The target is a bacterial YopX protein domain-containing protein.

Target sequence: MDSNKKEQLKSWMGDKEFLLLNIDEMNEQQINVLYDWGLKMFGLGQYIVADIDDVKLDGRLIILDDGTYWEVDEFDIYTSNMWSFTDKVVVIDDEMYKLDDMEKVSVSQTYF

Starting antibody Fv, with its heavy (HC) and light (LC) chains each numbered sequentially: VH: EVQLVESGGGLVQPGGSLRLSCAASGFTFDTNKYHWVRQAPGKGLEWVASILVSEGETYYADSVKGRFTISADTSKNTAYLQMNSLRAEDTAVYYCARLNNEDKNMYWGQGTLVTVSS VL: DIQMTQSPSSLSASVGDRVTITCRASQSNSNNFAWYQQKPGKAPKLLIYSASNLASGVPSRFSGSRSGTDFTLTISSLQPEDFATYYCQQSRLFLWTFGQGTKVEIK

Predicted complex (target, then binder):
């Protein structure tokens, strides 16, 4: 139903963007397209796009500019030890991808 | 070819010292990470120590902290385990291990026997 | 820190059997987990790394899997050369922990 989809869109994007895009005035077809796009973005799961702030422990620990800390799998550290400050990455589930050359390492979030 | 060779094992009295060596050859240009693992006769594997040579970081099992020191000499492509204040429970075959990034395999040496006995 | 509970401690099996060995980690949801095979008088040999990746030169009858903190090594059809002791191992920031080992014997 359109009202349920509009409420979900408002929840995903927030009140400001919802109002600026005039989503309340969109027709059913427009709402369906936008909702399906939103499902695809949320269906990718919990992803992070960030720049590398630091690479520590010879590639075993990556610190992102959003303040998150990521332990790299021991068998992948020879990949991540070549990664550096300002490299742009995407974290999806337990994988971190360096966007400029498509290298990837297995990761888990860690806390200090 | 990729190879690790341990040496320096032998018979030593309790309270004595011994220095083990792990000579590496054939590994690619990487960050030189060495691990020491020991196995007492008839027992399982027990991790002892690790070194991150490029950063100088060292890690030890609680059972050996303060008595053992891991080190490396990159010019000789060799890791060392200095064992002080040895105890009977340190009796084991000592293996070194190092990841070869080129084939994603963990290489192990043949082991060197350390016997601590009065 | 991390405790690894490996089971069973030993098992007897025939050639062709499906064999399953399990490790439970007390903490951590990391895939930084390996399986090793060791024959008497020999160094350990890596079988599985990163929980499920087959190491170079290891036959495809070996597989690894994870469910939460439970890690499983499976040998789909046991061969004569597979009679050995198997160890699970976890690495966390270069701190290694081994399981107690599982001896697989011919029936």
């Amino acid at each position: 139903m359109d009202s349920n989809k509009k409420e979900q869109l408002k929840s995903w994007m927030g009140d400001k963007e919802f109002l600026l895009l005039n989503i309340d005035e969109m027709n059913e077809q427009q709402i369906n397209v936008l909702y399906d796009w939103g499902l695809k973005m949320f269906g990718l799961g919990q992803y992070i796009v960030a720049d590398i702030d630091d690479v520590k422990l010879d590639g075993r620990l990556i610190i992102l500019d959003d303040g998150t800390y990521w332990e790299v799998d021991e068998f992948d550290i020879y990949t991540s030890n070549m990664w550096s400050f300002t490299d742009k990455v995407v974290v999806i589930d337990d994988e971190m991808y360096k966007l400029d050359d498509m290298e990837k390492v297995s990761v888990s979030q860690t806390y200090f | 070819e990729v190879q690790l060779v341990e040496s320096g094992g032998g018979l030593v009295q309790p309270g004595g010292s011994l220095r083990l060596s792990c000579a590496a050859s054939g590994f690619t240009f990487d960050t030189n990470k060495y691990h020491w693992v020991r196995q007492a006769p008839g027992k399982g594997l027990e991790w002892v120590a690790s070194i991150l040579v490029s950063e100088g970081e060292t890690y030890y099992a609680d059972s050996v902290k303060g008595r053992f020191t891991i080190s490396a000499d990159t010019s000789k492509n060799t890791a060392y385990l200095q064992m002080n204040s040895l105890r009977a429970e340190d009796t084991a075959v000592y293996y070194c291990a190092r990841l070869n990034n080129e084939d994603k395999n963990m290489y192990w040496g043949q082991g060197t026997l350390v016997t601590v006995s009065s | 820190d991390i405790q690894m509970t490996q089971s069973p401690s030993s098992l007897s099996a025939s050639v062709g059997d499906r064999v399953t060995i399990t490790c439970r980690a007390s903490q951590s949801n990391s895939n930084n987990f390996a399986w090793y095979q060791q024959k008497p008088g020999k160094a350990p040999k890596l079988l599985i790394y990163s929980a499920s990746n087959l190491a170079s030169g290891v036959p495809s009858r070996f597989s690894g899997s994870r469910s939460g903190t439970d890690f499983t090594l499976t040998i789909s059809s046991l061969q004569p050369e597979d009679f050995a002791t198997y160890y699970c191992q976890q690495s966390r920031l270069f701190l290694w922990t081994f399981g107690q080992g599982t001896k697989v014997e011919i029936k």

All structures are computed, and every verdict on binding comes from a prediction of the interface rather than a measurement.

The first design combines HC Asp30Glu and HC Leu52Trp, whose original residues rest against target Tyr78 and Leu57, respectively (residues without HC or LC are always the target's). The pair is predicted to be neutral, so the starting design stays. The glutamate makes no lasting contact, while the tryptophan lies against Arg60. HC Lys33 also loses its salt bridge to Asp58, so gains and losses may cancel.

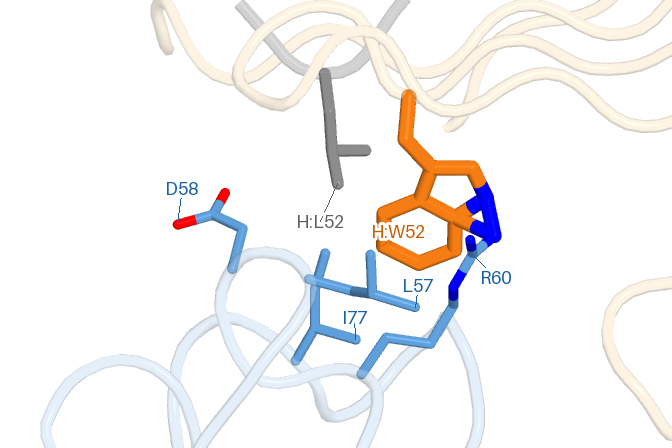
HC Leu52Trp near Leu57, Asp58, Arg60 and Ile77, with the old side chain gray, the new one orange and target residues blue. Throughout, dashed lines are the polar contacts of just the one model drawn; the text counts only contacts that most of the models share.

HC Leu99Pro replaces a CDR-H3 leucine that touches Phe75 and Tyr78. This design scores below the starting one and cannot be placed reliably on the target. Proline has less reach and restricts the backbone, either of which could disturb contact with these aromatic rings.

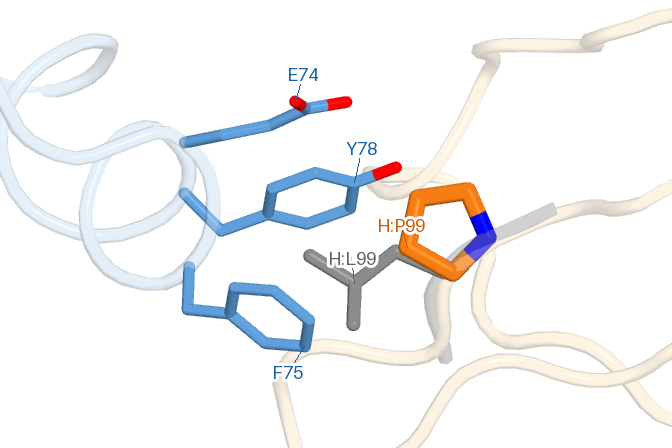
HC Leu99Pro, laid onto the earlier pose, with Glu74, Phe75 and Tyr78.

Next come LC Tyr49Gly and LC Leu93Asp. The framework tyrosine lies against Phe75; the CDR-L3 leucine contacts Glu71 and Phe112, and its backbone hydrogen-bonds to Glu71. The result is a poorer predicted binder with an uncertain pose. Removing a ring beside Phe75 and putting a negative charge near Glu71 are both plausible causes.

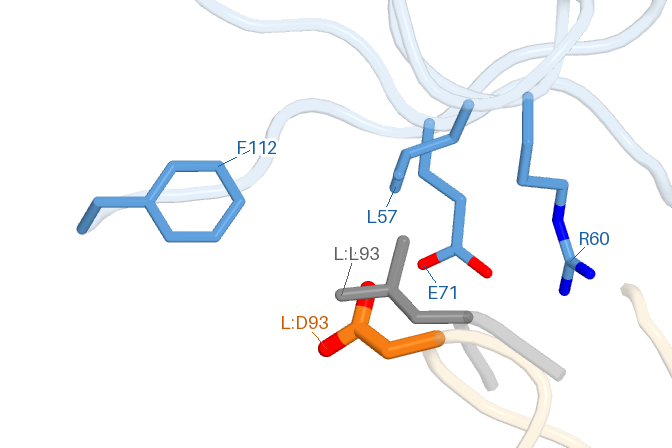
LC Leu93Asp, overlaid on the earlier pose, with Leu57, Arg60, Glu71 and Phe112.

HC Lys33Val changes a CDR-H1 lysine that forms a salt bridge with Asp58 and lies along Ile77 and Tyr78. Predicted affinity increases greatly, making this the best design so far. Valine only grazes Glu74 and Ile77, but contacts shift elsewhere: HC Glu57 reaches Leu57, and HC Leu99 trades Tyr78 for Glu74. Perhaps fitting a long, charged side chain against a hydrophobic patch costs more than its salt bridge returns.

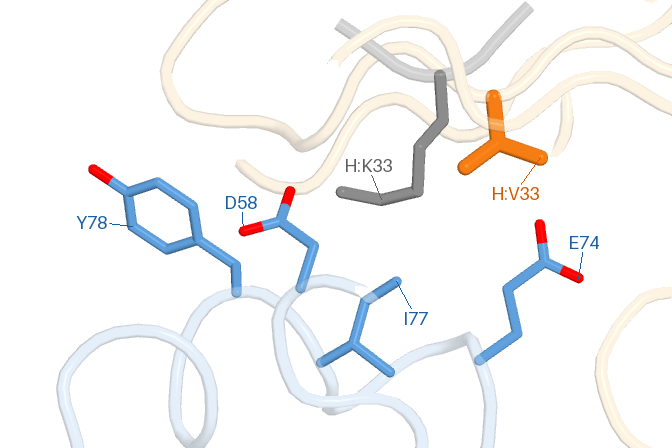
HC Lys33Val with Asp58, Glu74, Ile77 and Tyr78.

On this background, HC Thr31Pro is paired with LC Asn32Ser. The threonine touches Ile77, and the asparagine hydrogen-bonds to Glu71 and the Asp73 backbone. Together they give a predicted gain, and both are carried forward. Proline keeps the Ile77 contact, while serine hydrogen-bonds to Asp73. A stiffer CDR-H1 or a more compact polar group may help, though neither is tested alone.

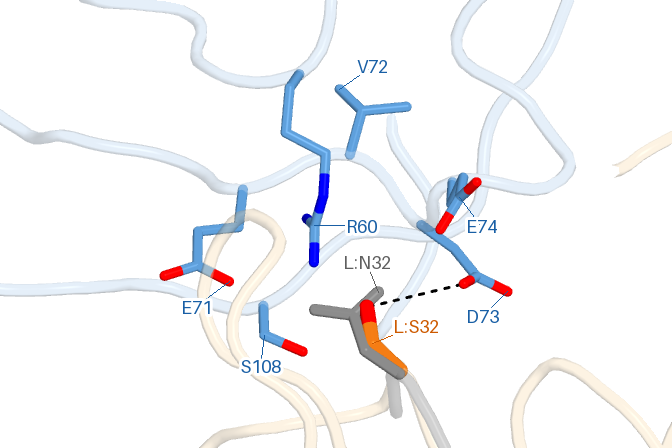
LC Asn32Ser with Arg60, Glu71, Asp73 and Glu74.

HC Phe29Pro and HC Asn101His alter two residues that both contact Tyr78. The combination is predicted to be beneficial and becomes the best design so far. The proline has no persistent target contact, but neighboring HC Thr28 now meets Tyr78, and the histidine lies against both Ile77 and Tyr78. Its ring may cover this helical surface better than an amide, while proline may reshape CDR-H1.

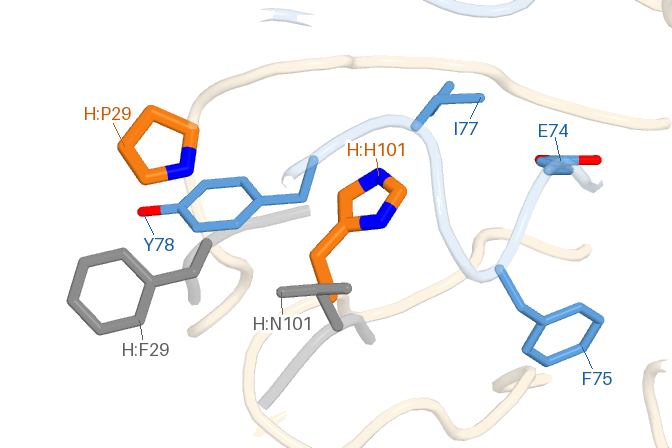
HC Asn101His and HC Phe29Pro with Glu74, Phe75, Ile77 and Tyr78.

LC Asn29Ile and LC Arg92His act near the target's C-terminus. The asparagine hydrogen-bonds to the Gln109 backbone; the arginine forms a salt bridge with Glu71 and hydrogen bonds to Thr110 and the Tyr111 backbone. A large predicted loss follows, and both are dropped. Isoleucine has no stable contact, and histidine only hydrogen-bonds to Ser108. Shorter and mostly uncharged, histidine probably cannot replace arginine's network.

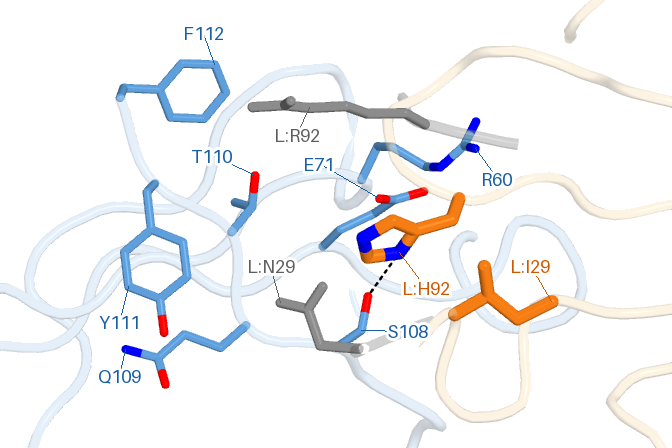
LC Arg92His and LC Asn29Ile with Glu71, Ser108, Gln109, Thr110 and Tyr111.

The next design carries LC Ser30Phe, at a serine that brushes Ser108, and LC Phe94Tyr, at a ring set against Arg60, Glu74 and Ile77. It scores below the best design so far. The new phenylalanine still only skims Ser108, while the tyrosine keeps the old contacts and adds a hydrogen bond to the Leu57 backbone. These contacts do not explain the loss.

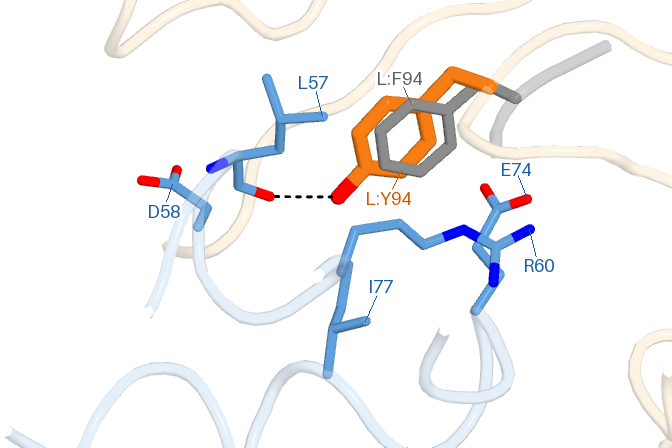
LC Phe94Tyr with Leu57, Arg60, Glu74 and Ile77.

HC Leu99Gly and HC Lys104Ser shorten two CDR-H3 side chains. The leucine now contacts Glu74 and Phe75, while the lysine lies along Phe75 and pairs with Asp76. Predicted affinity decreases, so neither is kept. Glycine loses hold of the target, and serine scarcely reaches Phe75 and forms no salt bridge. Both positions probably need length to reach the helix, although their effects cannot be separated.

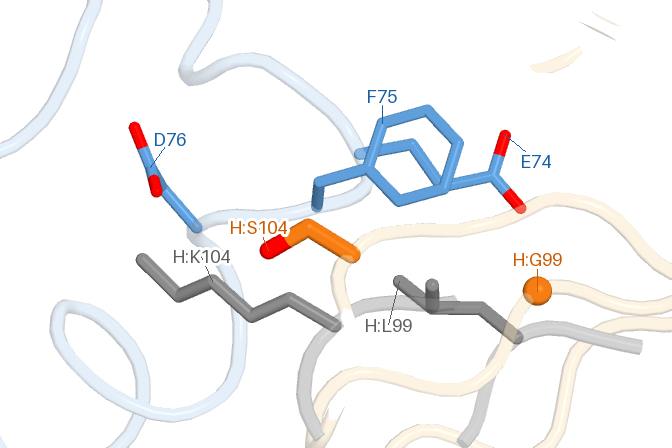
HC Lys104Ser and HC Leu99Gly with Glu74, Phe75 and Asp76.

HC Lys104Arg changes the same partner of Phe75 and Asp76 by itself. Predicted binding is about unchanged, and lysine stays. Arginine preserves the Asp76 salt bridge without the Phe75 contact, suggesting that either long, positive side chain serves here.

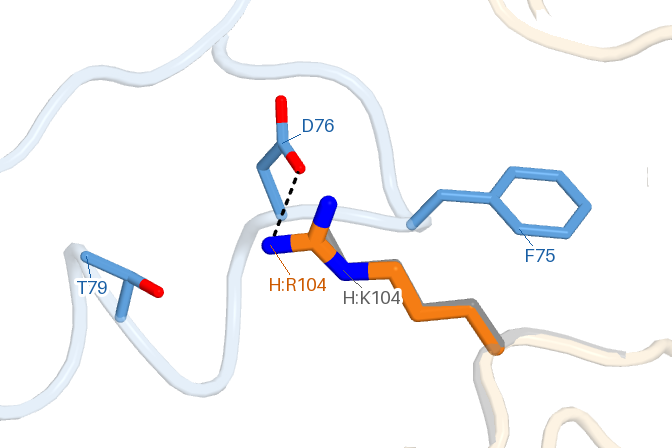
HC Lys104Arg with Phe75, Asp76 and Thr79.

HC Lys104Arg is then combined with LC Leu95Arg, at a CDR-L3 leucine with no regular target contact. This design scores level with the best design so far and is not adopted. HC Arg104 again pairs with Asp76, whereas LC Arg95 finds no partner, so its charge apparently adds little.

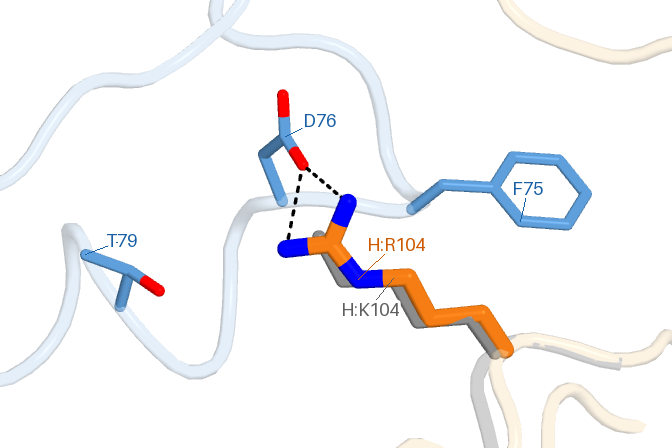
HC Lys104Arg beside Phe75, Asp76 and Thr79.

HC Leu52Phe and LC Ser32Thr enlarge a leucine touching Leu57 and Asp58 and a serine now in light contact with Arg60 and Asp73. The design is a much poorer predicted binder. Phenylalanine meets Leu57 and Arg60, threonine presses against Asp73, and HC Met106 loses Phe75. The added bulk may shift the interface, but size at HC 52 is a doubtful explanation, since tryptophan was tolerated there in an earlier background.

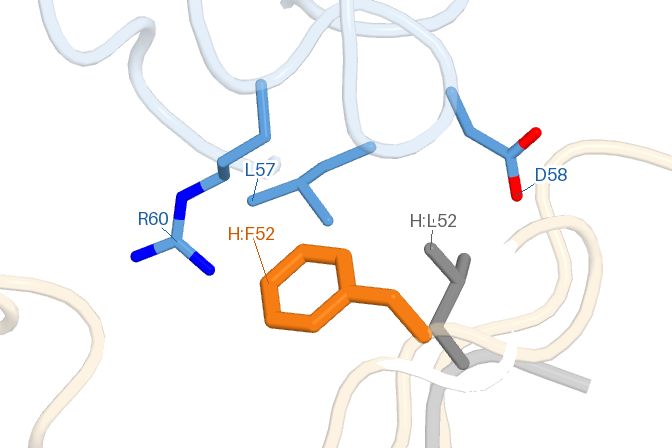
HC Leu52Phe with Leu57, Asp58 and Arg60.

HC Pro31Ile replaces a proline now nestled among Asp58, Ile77, Tyr78 and Asn81, and LC Phe94Trp replaces the ring against Arg60, Glu74 and Ile77. Predicted affinity decreases sharply. Isoleucine loses Asp58, and HC Thr28 leaves Tyr78. Tryptophan, like tyrosine, keeps the ring's contacts and hydrogen-bonds to the Leu57 backbone. A looser CDR-H1 or crowding by the larger ring could be responsible.

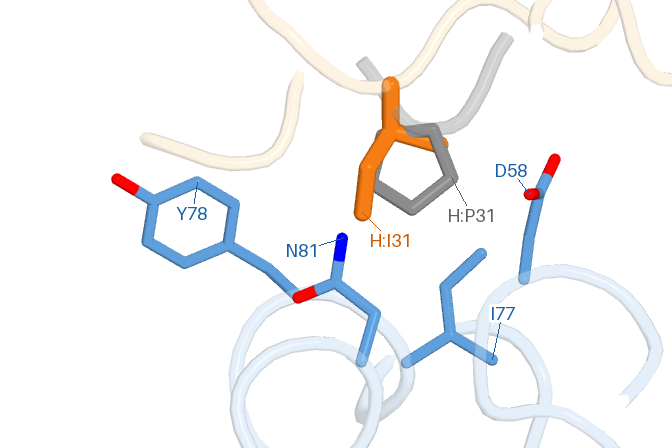
HC Pro31Ile with Asp58, Ile77, Tyr78 and Asn81.

LC Asn29Ile, at the asparagine bonded to the Gln109 backbone, is now tested alone. It is predicted to be deleterious. Isoleucine's side chain cannot hydrogen-bond and makes no lasting contact, which likely explains the cost. The loss is smaller than when LC Arg92His accompanies it, suggesting that replacing the arginine does harm of its own.

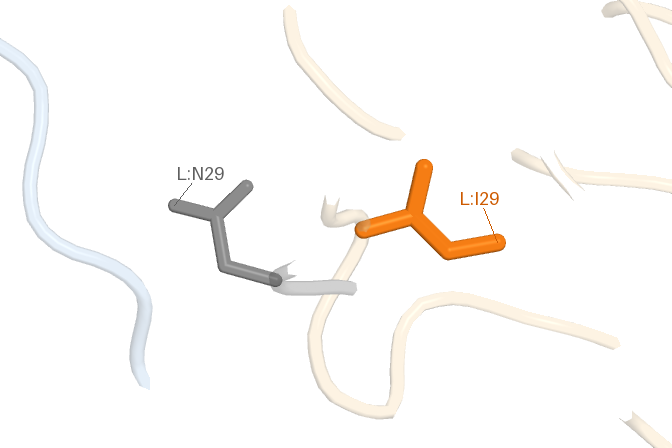
LC Asn29Ile, with the old binder laid onto the new pose and no target residue close enough to draw.

HC Glu55Trp and LC Ser91Trp replace two polar residues. The glutamate touches Leu57 and hydrogen-bonds to its backbone, close to the like charge of Asp58; the serine hydrogen-bonds to Arg60. This design scores far below the best design so far. HC Trp55 contacts Lys56 and Leu57 and hydrogen-bonds to Asp58, while LC Trp91 lies against Asp73 and Phe75. Both original hydrogen bonds disappear, as does the backbone bond from LC Leu93 to Arg60, so the rings may disrupt more than they add.

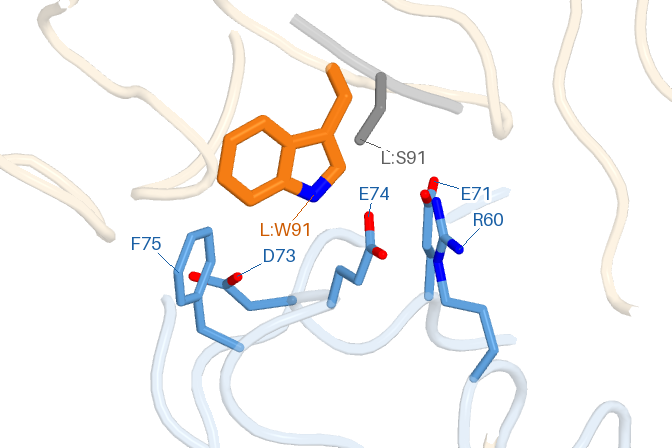
LC Ser91Trp with Arg60, Asp73, Glu74 and Phe75.

LC Leu95Arg returns on its own, at the leucine that stays clear of the target. It is predicted to be neutral, and leucine is retained. Arginine makes no consistent contact either, so this position probably contributes little to the interface.

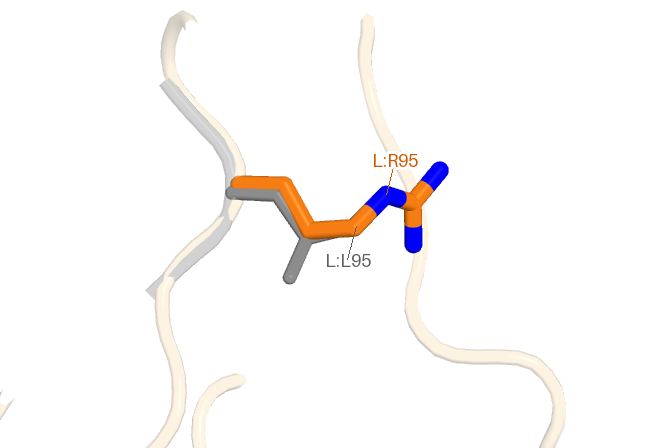
LC Leu95Arg, with no target residue near enough to be shown.

LC Phe94Ile changes the ring lying against Arg60, Glu74 and Ile77. This single mutation brings a large predicted loss. Isoleucine just brushes Arg60 and loses the other contacts. The site seems to need a broad, flat face that a branched side chain cannot supply, even a hydrophobic one.

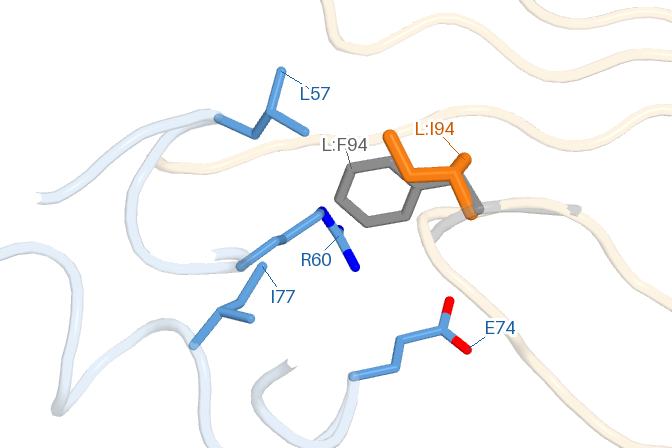
LC Phe94Ile with Leu57, Arg60, Glu74 and Ile77.

The best design overall carries HC Phe29Pro, HC Thr31Pro, HC Lys33Val, HC Asn101His and LC Asn32Ser. It scores far above the start, and its interface is predicted with confidence.

Final sequence: VH: EVQLVESGGGLVQPGGSLRLSCAASGFTPDPNVYHWVRQAPGKGLEWVASILVSEGETYYADSVKGRFTISADTSKNTAYLQMNSLRAEDTAVYYCARLNHEDKNMYWGQGTLVTVSS VL: DIQMTQSPSSLSASVGDRVTITCRASQSNSNSFAWYQQKPGKAPKLLIYSASNLASGVPSRFSGSRSGTDFTLTISSLQPEDFATYYCQQSRLFLWTFGQGTKVEIK

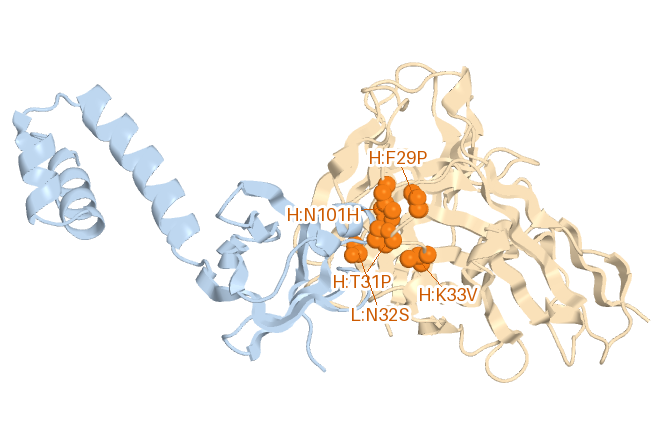
The final complex, with the target pale blue, the binder pale orange and side chains that differ from the start as orange spheres.

Against this target, the predictions favor close, largely nonpolar cover of the helix from Glu74 to Tyr78. HC Leu99, HC Met106, LC Leu46 and LC Tyr49 surround Phe75, while HC Pro31 and HC His101 meet Ile77 and Tyr78. Nearby, compact valine is strongly preferred to lysine at HC 33. LC 94 calls for an aromatic ring against Arg60, Glu74 and Ile77, with phenylalanine the best supported choice.

Around this core, the predictions favor well-placed polar groups: asparagine at LC 29 for the Gln109 backbone, arginine at LC 92 for Glu71 and the C-terminal loop, and lysine or arginine at HC 104 for Asp76. Small serines at LC 32 and LC 91 also appear suitable, though that evidence comes from paired mutations. The changes to avoid are stripping side chains from around Phe75, trading polar anchors for hydrophobic bulk, and probably placing an acid near Glu71.